Mutating a minibinder against a CENP-V/GFA domain protein

The starting design is a 91-residue helical minibinder modelled against a CENP-V/GFA domain-containing protein from unclassified Paracoccaceae.

Target: MTKLAGSCQCGSITFSSELEPMFVNQCNCERCRKMFGVVQASAIFADHEVEFNGEPSIYTFEGGSGGKIHAHFCPICATKTHFYADALDGLVGIVLGTIDDNHKYPPNSEIFTNYKLNWLKDNGCITESFEEAAVYERLEKVIKSLEDRDIL

Starting binder: SDAGLSPSEKAAKRELKEKVKDLIYEYAAKYLAIKAAGDKSFNPEEFMANMDKELDKILADVLKNESAAFRALQRQNSHIAAHAGMHNYLV

The predicted pose of the binder on its target:
Amino acid sequence: MTKLAGSCQCGSITFSSELEPMFVNQCNCERCRKMFGVVQASAIFADHEVEFNGEPSIYTFEGGSGGKIHAHFCPICATKTHFYADALDGLVGIVLGTIDDNHKYPPNSEIFTNYKLNWLKDNGCITESFEEAAVYERLEKVIKSLEDRDIL
Amino acid sequence: SDAGLSPSEKAAKRELKEKVKDLIYEYAAKYLAIKAAGDKSFNPEEFMANMDKELDKILADVLKNESAAFRALQRQNSHIAAHAGMHNYLV
Repeated sequence: MTKLAGSCQCGSITFSSELEPMFVNQCNCERCRKMFGVVQASAIFADHEVEFNGEPSIYTFEGGSGGKIHAHFCPICATKTHFYADALDGLVGIVLGTIDDNHKYPPNSEIFTNYKLNWLKDNGCITESFEEAAVYERLEKVIKSLEDRDIL
Repeated sequence: SDAGLSPSEKAAKRELKEKVKDLIYEYAAKYLAIKAAGDKSFNPEEFMANMDKELDKILADVLKNESAAFRALQRQNSHIAAHAGMHNYLV
């Protein structure tokens, strides 16, 4: 039974899942800002949990760790829909804005807040904020989410 | 879920859960130390390959007496968990 679905702006690339995201994170780094506009908010799944349709194009760049990130986008409307990281095998990140009813899945954490635009303060949905990559407290929340999903 | 698992499978899953959590915390700490040291030679794929090797050792030890089907499922889930746990550090 489908719990989540979405598409690029023009509908040429679609996706669906019977599961909800493992977690949703907001990245404020400058690379993400250039790639995605203001911030990158992504919903993380195991790759096998999501069914994709359509023919995306791929743009490859270096992420914050220096590892390769493969951003998939619609060649017709330019919407970035999902990405894979070479260092993180078996996972896919879904661009939050491409998910139908994305208001159901607010980011509950953010990273790289030392790069955060001054006018984006206090959006009300973030419960954990970190100046750099995640710290131990943030890892605890990810671990709990994995336990609740019975992956861990 | 634990539904339908034998007592041996439940015990193994419980032990595996704790050891995989410890591994994720260990590697998060290693990553933060590498970042603090400013090591420009850091290779995230090699870093995660080392974590995967340690995970394989944990899986082999904890699941040595379990069925092949149970071992395969726990391996898939543990790999996903380890990589998901490291996600926000390595993107």

Binder helix 1 lies along the target helix bearing Tyr136, Leu139, Ile143 and Glu147. Helix 2 meets target loops around Ser65 and Ala87, while helix 3 covers a hydrophobic target patch including Phe23, Ile44 and Leu91. All structures and outcomes here come from computer prediction rather than experiment. Mutations are always in the binder, and each variant is compared with its parent, the best design so far.

1. What follows from leucine in place of Lys17, asparagine in place of Lys21 and leucine in place of Pro44? Predicted binding is much weaker. Both helix 1 lysines lose their salt bridges to target Glu147, and position 44 shifts from target Ser65 and Gly66 to Ala87. Lost charge pairing plausibly contributes, though no mutation is isolated.

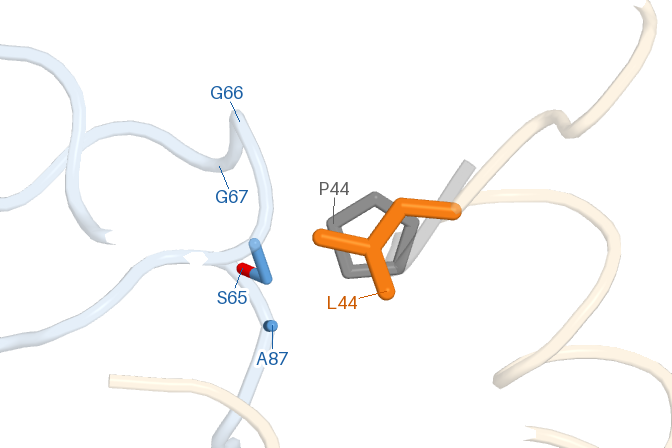
Leucine (new, orange) in place of Pro44 (old, gray), with target Ser65, Gly66, Gly67 and Ala87 (blue). Dashes in these pictures mark polar contacts in a single prediction; the text goes by what most predictions agree on, which may be fewer bonds.

2. How do arginine in place of Lys13 and glutamine in place of Val91 fare? Predicted affinity is about the same, and the parent stays. Arginine preserves the salt bridge to target Asp150. Terminal residue 91 still bonds to target Gly64 through its backbone, which may explain the tolerance.

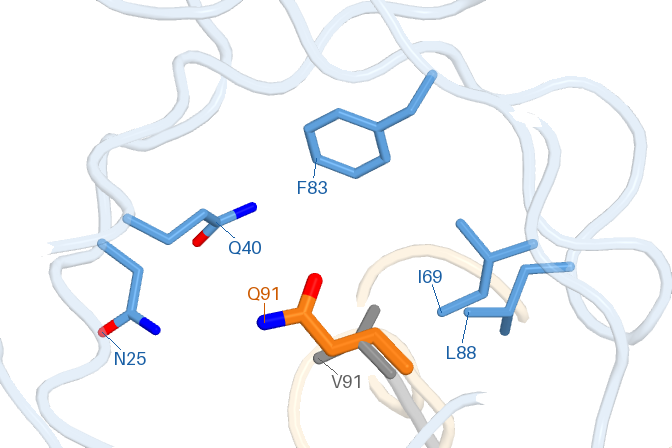
Glutamine in place of Val91, with target Asn25, Gln40, Ile69, Phe83 and Leu88.

3. What about serine in place of Ala84 and aspartate in place of Asn88, both in helix 3? Computed binding goes up, making this the parent. Aspartate keeps the hydrogen bond to target Asn25 and adds a salt bridge to target Arg138, a likely benefit. Serine retains target Leu146 but loses Met22 and Leu91.

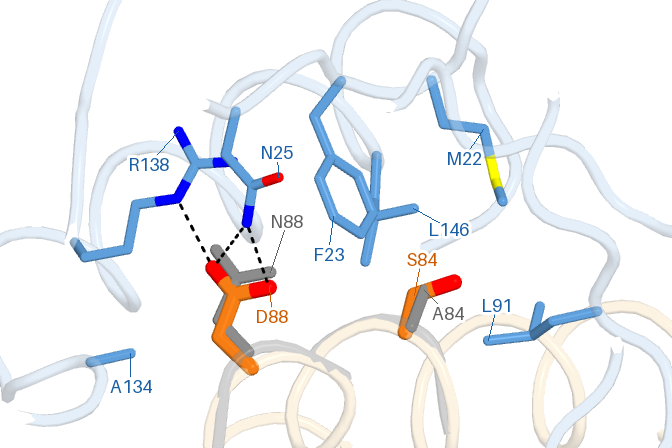
Aspartate in place of Asn88 and serine in place of Ala84, with target Asn25, Arg138 and Leu146.

4. What happens with arginine in place of Ser1, asparagine in place of Gln76 and isoleucine in place of Ala81? The predicted loss is large. Arg1 trades target Asp150 for Glu147 and Asp148, while the shorter Asn76 only grazes target His48. Position 81 moves from target Leu152 to Leu146, and binder Val20 and Lys21 also lose Leu152, so added bulk may displace the target's tail.

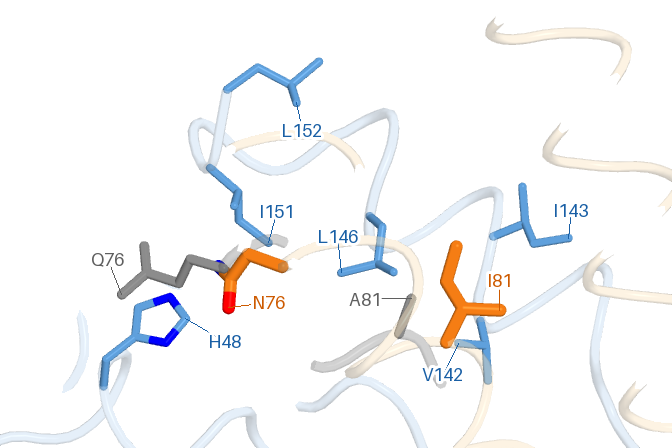
Isoleucine in place of Ala81 and asparagine in place of Gln76, with target His48, Leu146 and Leu152.

5. Does anything change with arginine in place of Lys17, lysine in place of Gln76 and isoleucine in place of Leu90? Computed binding holds roughly level, so the parent remains. Arg17 loses target Glu147, but Lys76 still meets target His48, and Ile90 keeps target Ser65 and Leu88. New contacts from binder Leu32 and Glu45 may compensate.

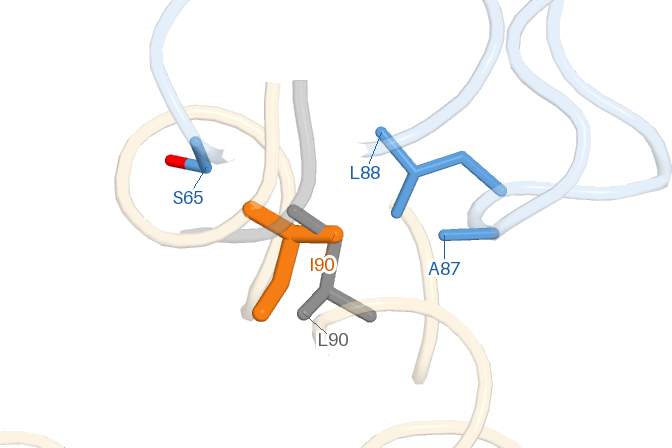
Isoleucine in place of Leu90, with target Ser65, Ala87 and Leu88.

6. How does helix 1 take phenylalanine in place of Val20 and leucine in place of Lys35? Predicted affinity is lower. The larger ring reaches only target Leu152, as valine does, and position 35 loses its faint contact with target Ala133. Binder His83 also loses a hydrogen bond to target Asp89, but the cause remains unclear.

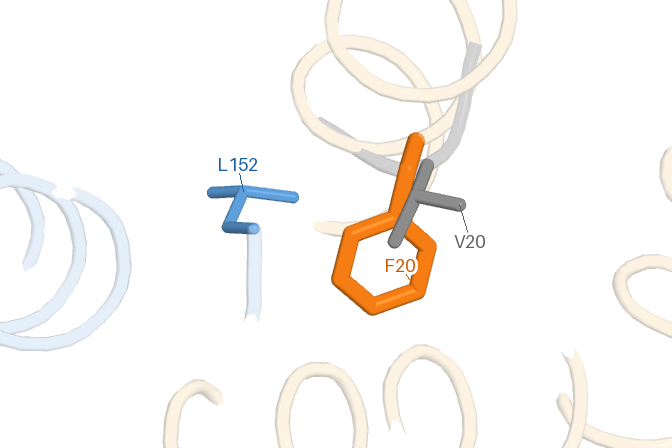
Phenylalanine in place of Val20, with target Leu152.

7. What comes of alanine in place of Pro44 and tryptophan in place of His87? Computed binding goes down. In helix 3, tryptophan keeps histidine's partners and adds target Phe83 and Gly93. In helix 2, alanine only skims the target's Ser65 loop, where proline rests, a cost that may outweigh the extra packing.

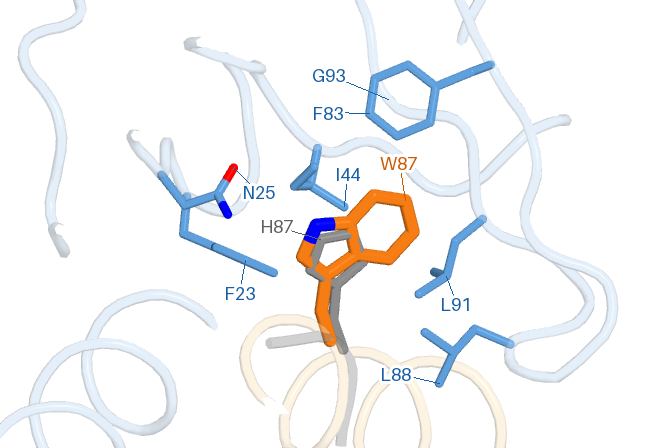
Tryptophan in place of His87, with target Phe23, Ile44, Phe83, Leu88, Leu91 and Gly93.

8. Where do arginine in place of Glu45 and tyrosine in place of Asp88 lead? To a predicted loss. Arginine removes a like-charge pairing between helix 2 and target Asp86, and tyrosine reaches target Phe23, Ser109 and Val142. However, the salt bridge to target Arg138 and hydrogen bond to Asn25 disappear, and these probably matter more.

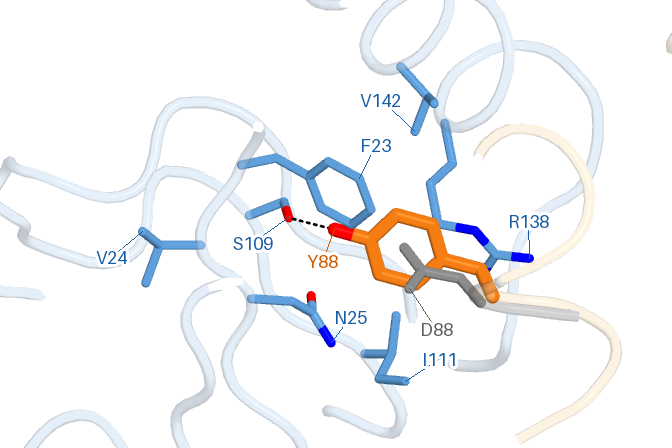
Tyrosine in place of Asp88, with target Phe23, Asn25, Ser109 and Arg138.

9. What is the effect of asparagine in place of Lys17 and tyrosine in place of Ser84? Predicted binding is weaker. Tyrosine spreads across the hydrophobic patch, but binder Ile80 loses target Met22 and binder His87 loses target Phe23, suggesting competition for space. Asn17 also gives up the salt bridge to target Glu147.

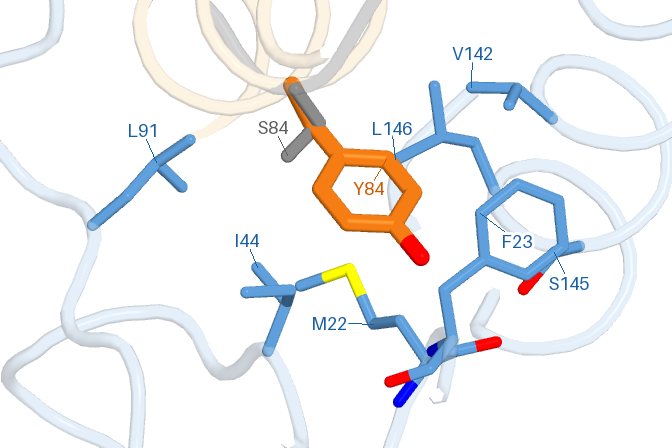
Tyrosine in place of Ser84, with target Met22, Phe23, Ile44 and Leu146.

10. How does helix 3 fare with alanine in place of Asn77 and asparagine in place of Tyr89? Predicted affinity falls. Alanine still touches target Ile151, but Asn89 scarcely reaches target Ala134, where the ring sits in the parent. Binder His79 and His83 lose hydrogen bonds to target Asp89, which may add to the cost.

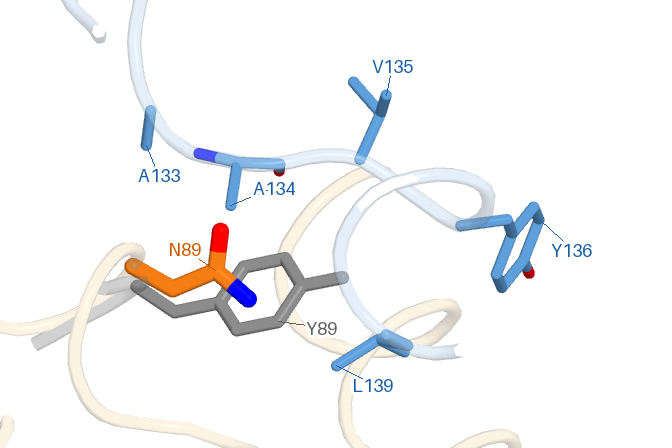
Asparagine in place of Tyr89, with target Ala133, Ala134 and Val135.

11. And isoleucine in place of Gly85 with methionine in place of Tyr89? Computed binding drops. Isoleucine settles against target Leu139, which glycine only brushes, while position 89 leaves target Ala134 for Leu88. Binder His79 loses its hydrogen bonds to target Asp89, suggesting that helix 3 sits differently.

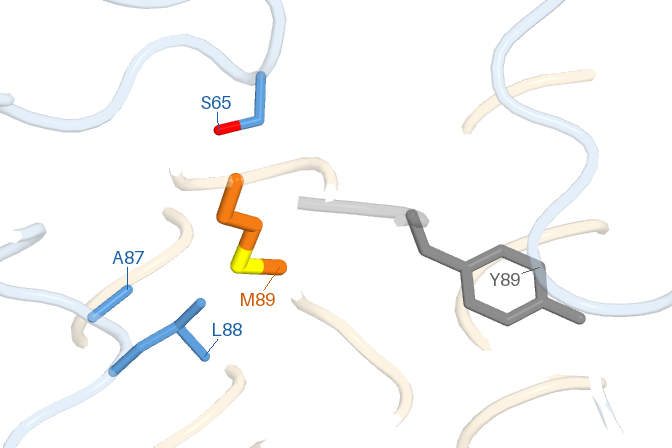
Methionine in place of Tyr89, the old binder overlaid on the new pose, with target Ser65, Ala87 and Leu88.

12. What results from lysine in place of Tyr25 and tyrosine in place of His79? There is a predicted loss. In helix 1, lysine gains a salt bridge to target Glu140 but surrenders the ring's packing against Tyr136, Leu139 and Ile143. In helix 3, Tyr79 loses the hydrogen bonds to target Asp89 and finds no lasting partner. Either could be responsible.

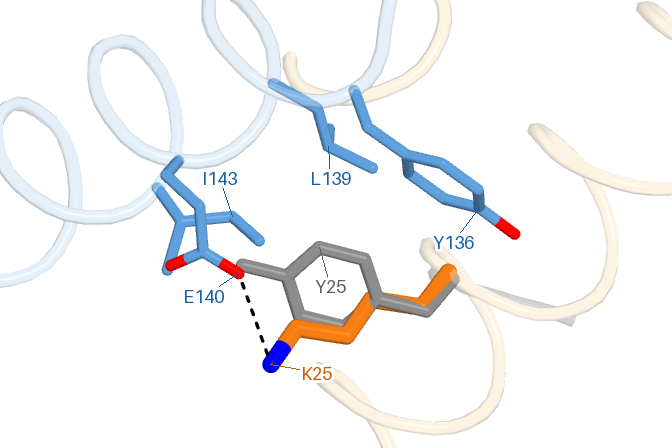
Lysine in place of Tyr25, with target Tyr136, Leu139, Glu140 and Ile143.

13. What do glutamine in place of Glu66 and asparagine in place of Asp88 do? They weaken predicted binding. Loop position 66 has no lasting target contact in either form. Asn88 keeps the hydrogen bond to target Asn25 but cannot form the salt bridge to Arg138, the clearest hint that negative charge matters here.

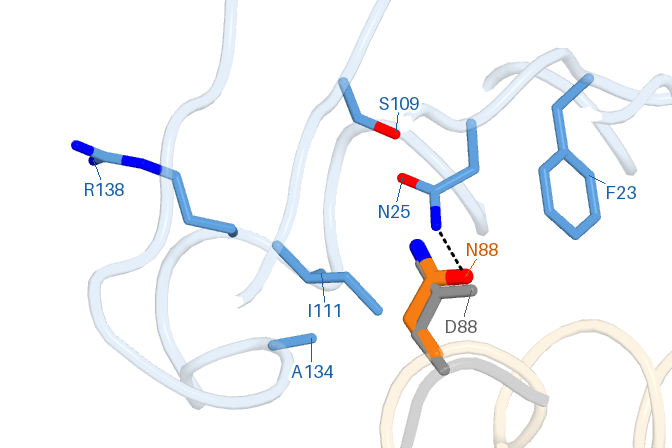
Asparagine in place of Asp88, with target Asn25, Ile111 and Arg138.

14. What about methionine in place of Ile24, alanine in place of Gly85 and tryptophan in place of His87? Predicted binding is stronger, and this variant becomes the parent. Methionine extends helix 1's contact from target Leu139 to Ile143, alanine stays marginal, and tryptophan again adds target Phe83 and Gly93. Fuller hydrophobic packing probably helps, though variant 7 shows that tryptophan does not guarantee a gain.

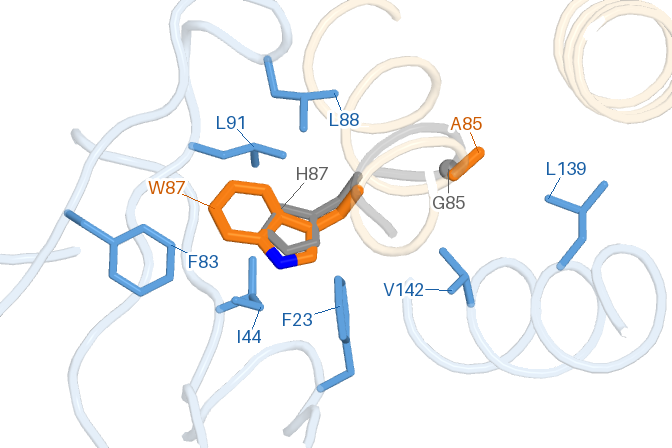
Tryptophan in place of His87 and alanine in place of Gly85, with target Phe23, Phe83, Leu139 and Val142.

15. How do tyrosine in place of Lys13, isoleucine in place of Val20 and phenylalanine in place of Met48 compare? Predicted affinity is far lower. Tyrosine forfeits the salt bridge to target Asp150, while Ile20 and Phe48 find no new partners. Binder Glu45 loses its packing against target Asp86 and Ala87, perhaps because phenylalanine nudges helix 2.

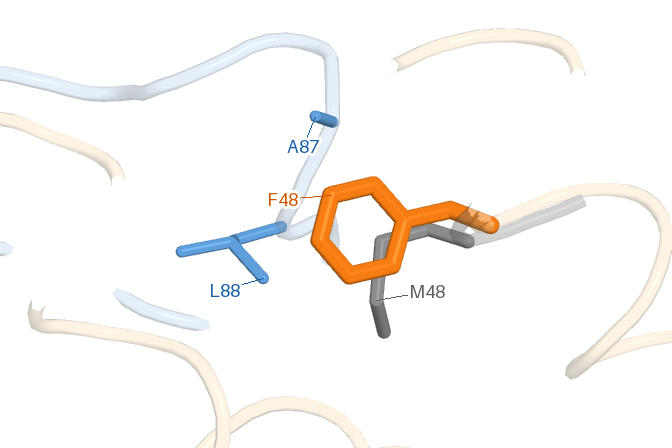
Phenylalanine in place of Met48, with target Ala87 and Leu88.

16. What happens with valine in place of Met24 and isoleucine in place of both Asp88 and Tyr89? Computed binding goes down sharply. The shorter Val24 loses target Ile143, and position 89 moves from target Arg138 to Val135. Ile88 gains hydrophobic contacts, but these apparently cannot replace aspartate's polar bonds to target Asn25 and Arg138.

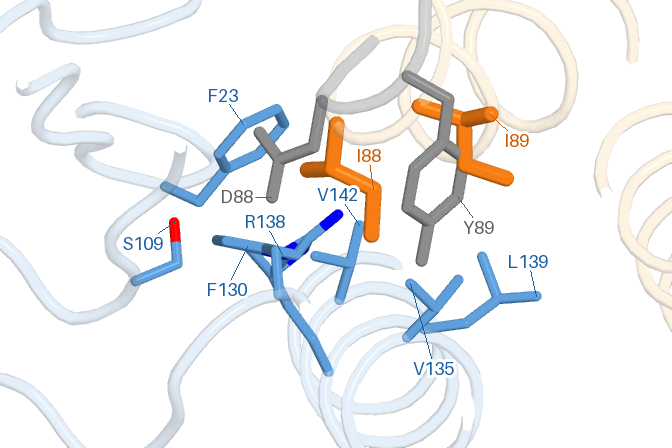
Isoleucine in place of Asp88 and Tyr89, with target Phe23, Val135, Arg138 and Val142.

17. What follows from arginine in place of Ala28 and methionine in place of Leu32, in helix 1? Predicted binding is weaker. Arginine bonds to the backbone of target Val135 and meets Leu139, possibly bringing charge too near a hydrophobic surface. Methionine loosens the contact that leucine makes with target Val135.

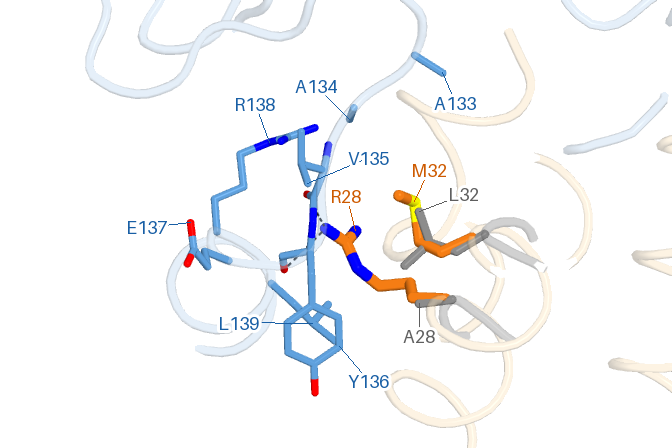
Arginine in place of Ala28 and methionine in place of Leu32, with target Ala134, Val135 and Leu139.

Variant 14 is the best overall, with much stronger predicted binding than the start and a confidently modelled interface. It carries Met24, Ser84, Ala85, Trp87 and Asp88.

Final binder: SDAGLSPSEKAAKRELKEKVKDLMYEYAAKYLAIKAAGDKSFNPEEFMANMDKELDKILADVLKNESAAFRALQRQNSHIAAHSAMWDYLV

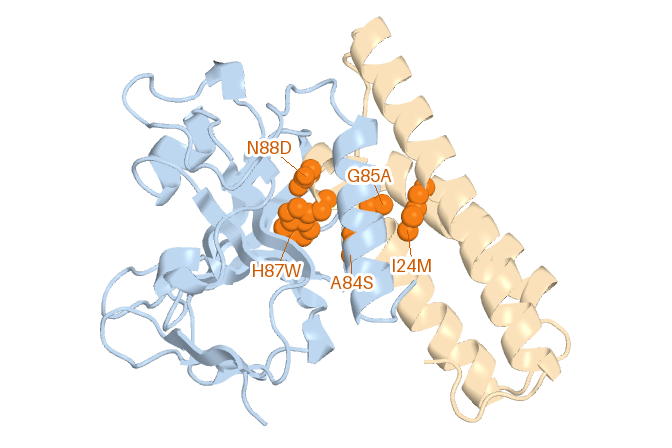
The final complex, with the target pale blue, the binder pale orange and side chains that differ from the start as orange spheres.

In binder helix 3, the predictions favor aspartate at 88, facing target Arg138 and Asn25; every variant that removes its charge fares worse. The other preferences are less certain because their mutations come in groups. They include tryptophan at 87 on the hydrophobic patch, tyrosine at 89, histidine at 79 for target Asp89, and small residues at 81, 84 and 85.

In helix 1, the predictions favor methionine at 24, tyrosine at 25 and leucine at 32 along the target helix, with positive charges at 13, 17 and 21 facing target Asp150 and Glu147. In helix 2, they favor keeping Pro44 and Met48. They argue against trading salt bridges for bulk or crowding the small positions, since a side chain can touch more of the target while predicted binding falls.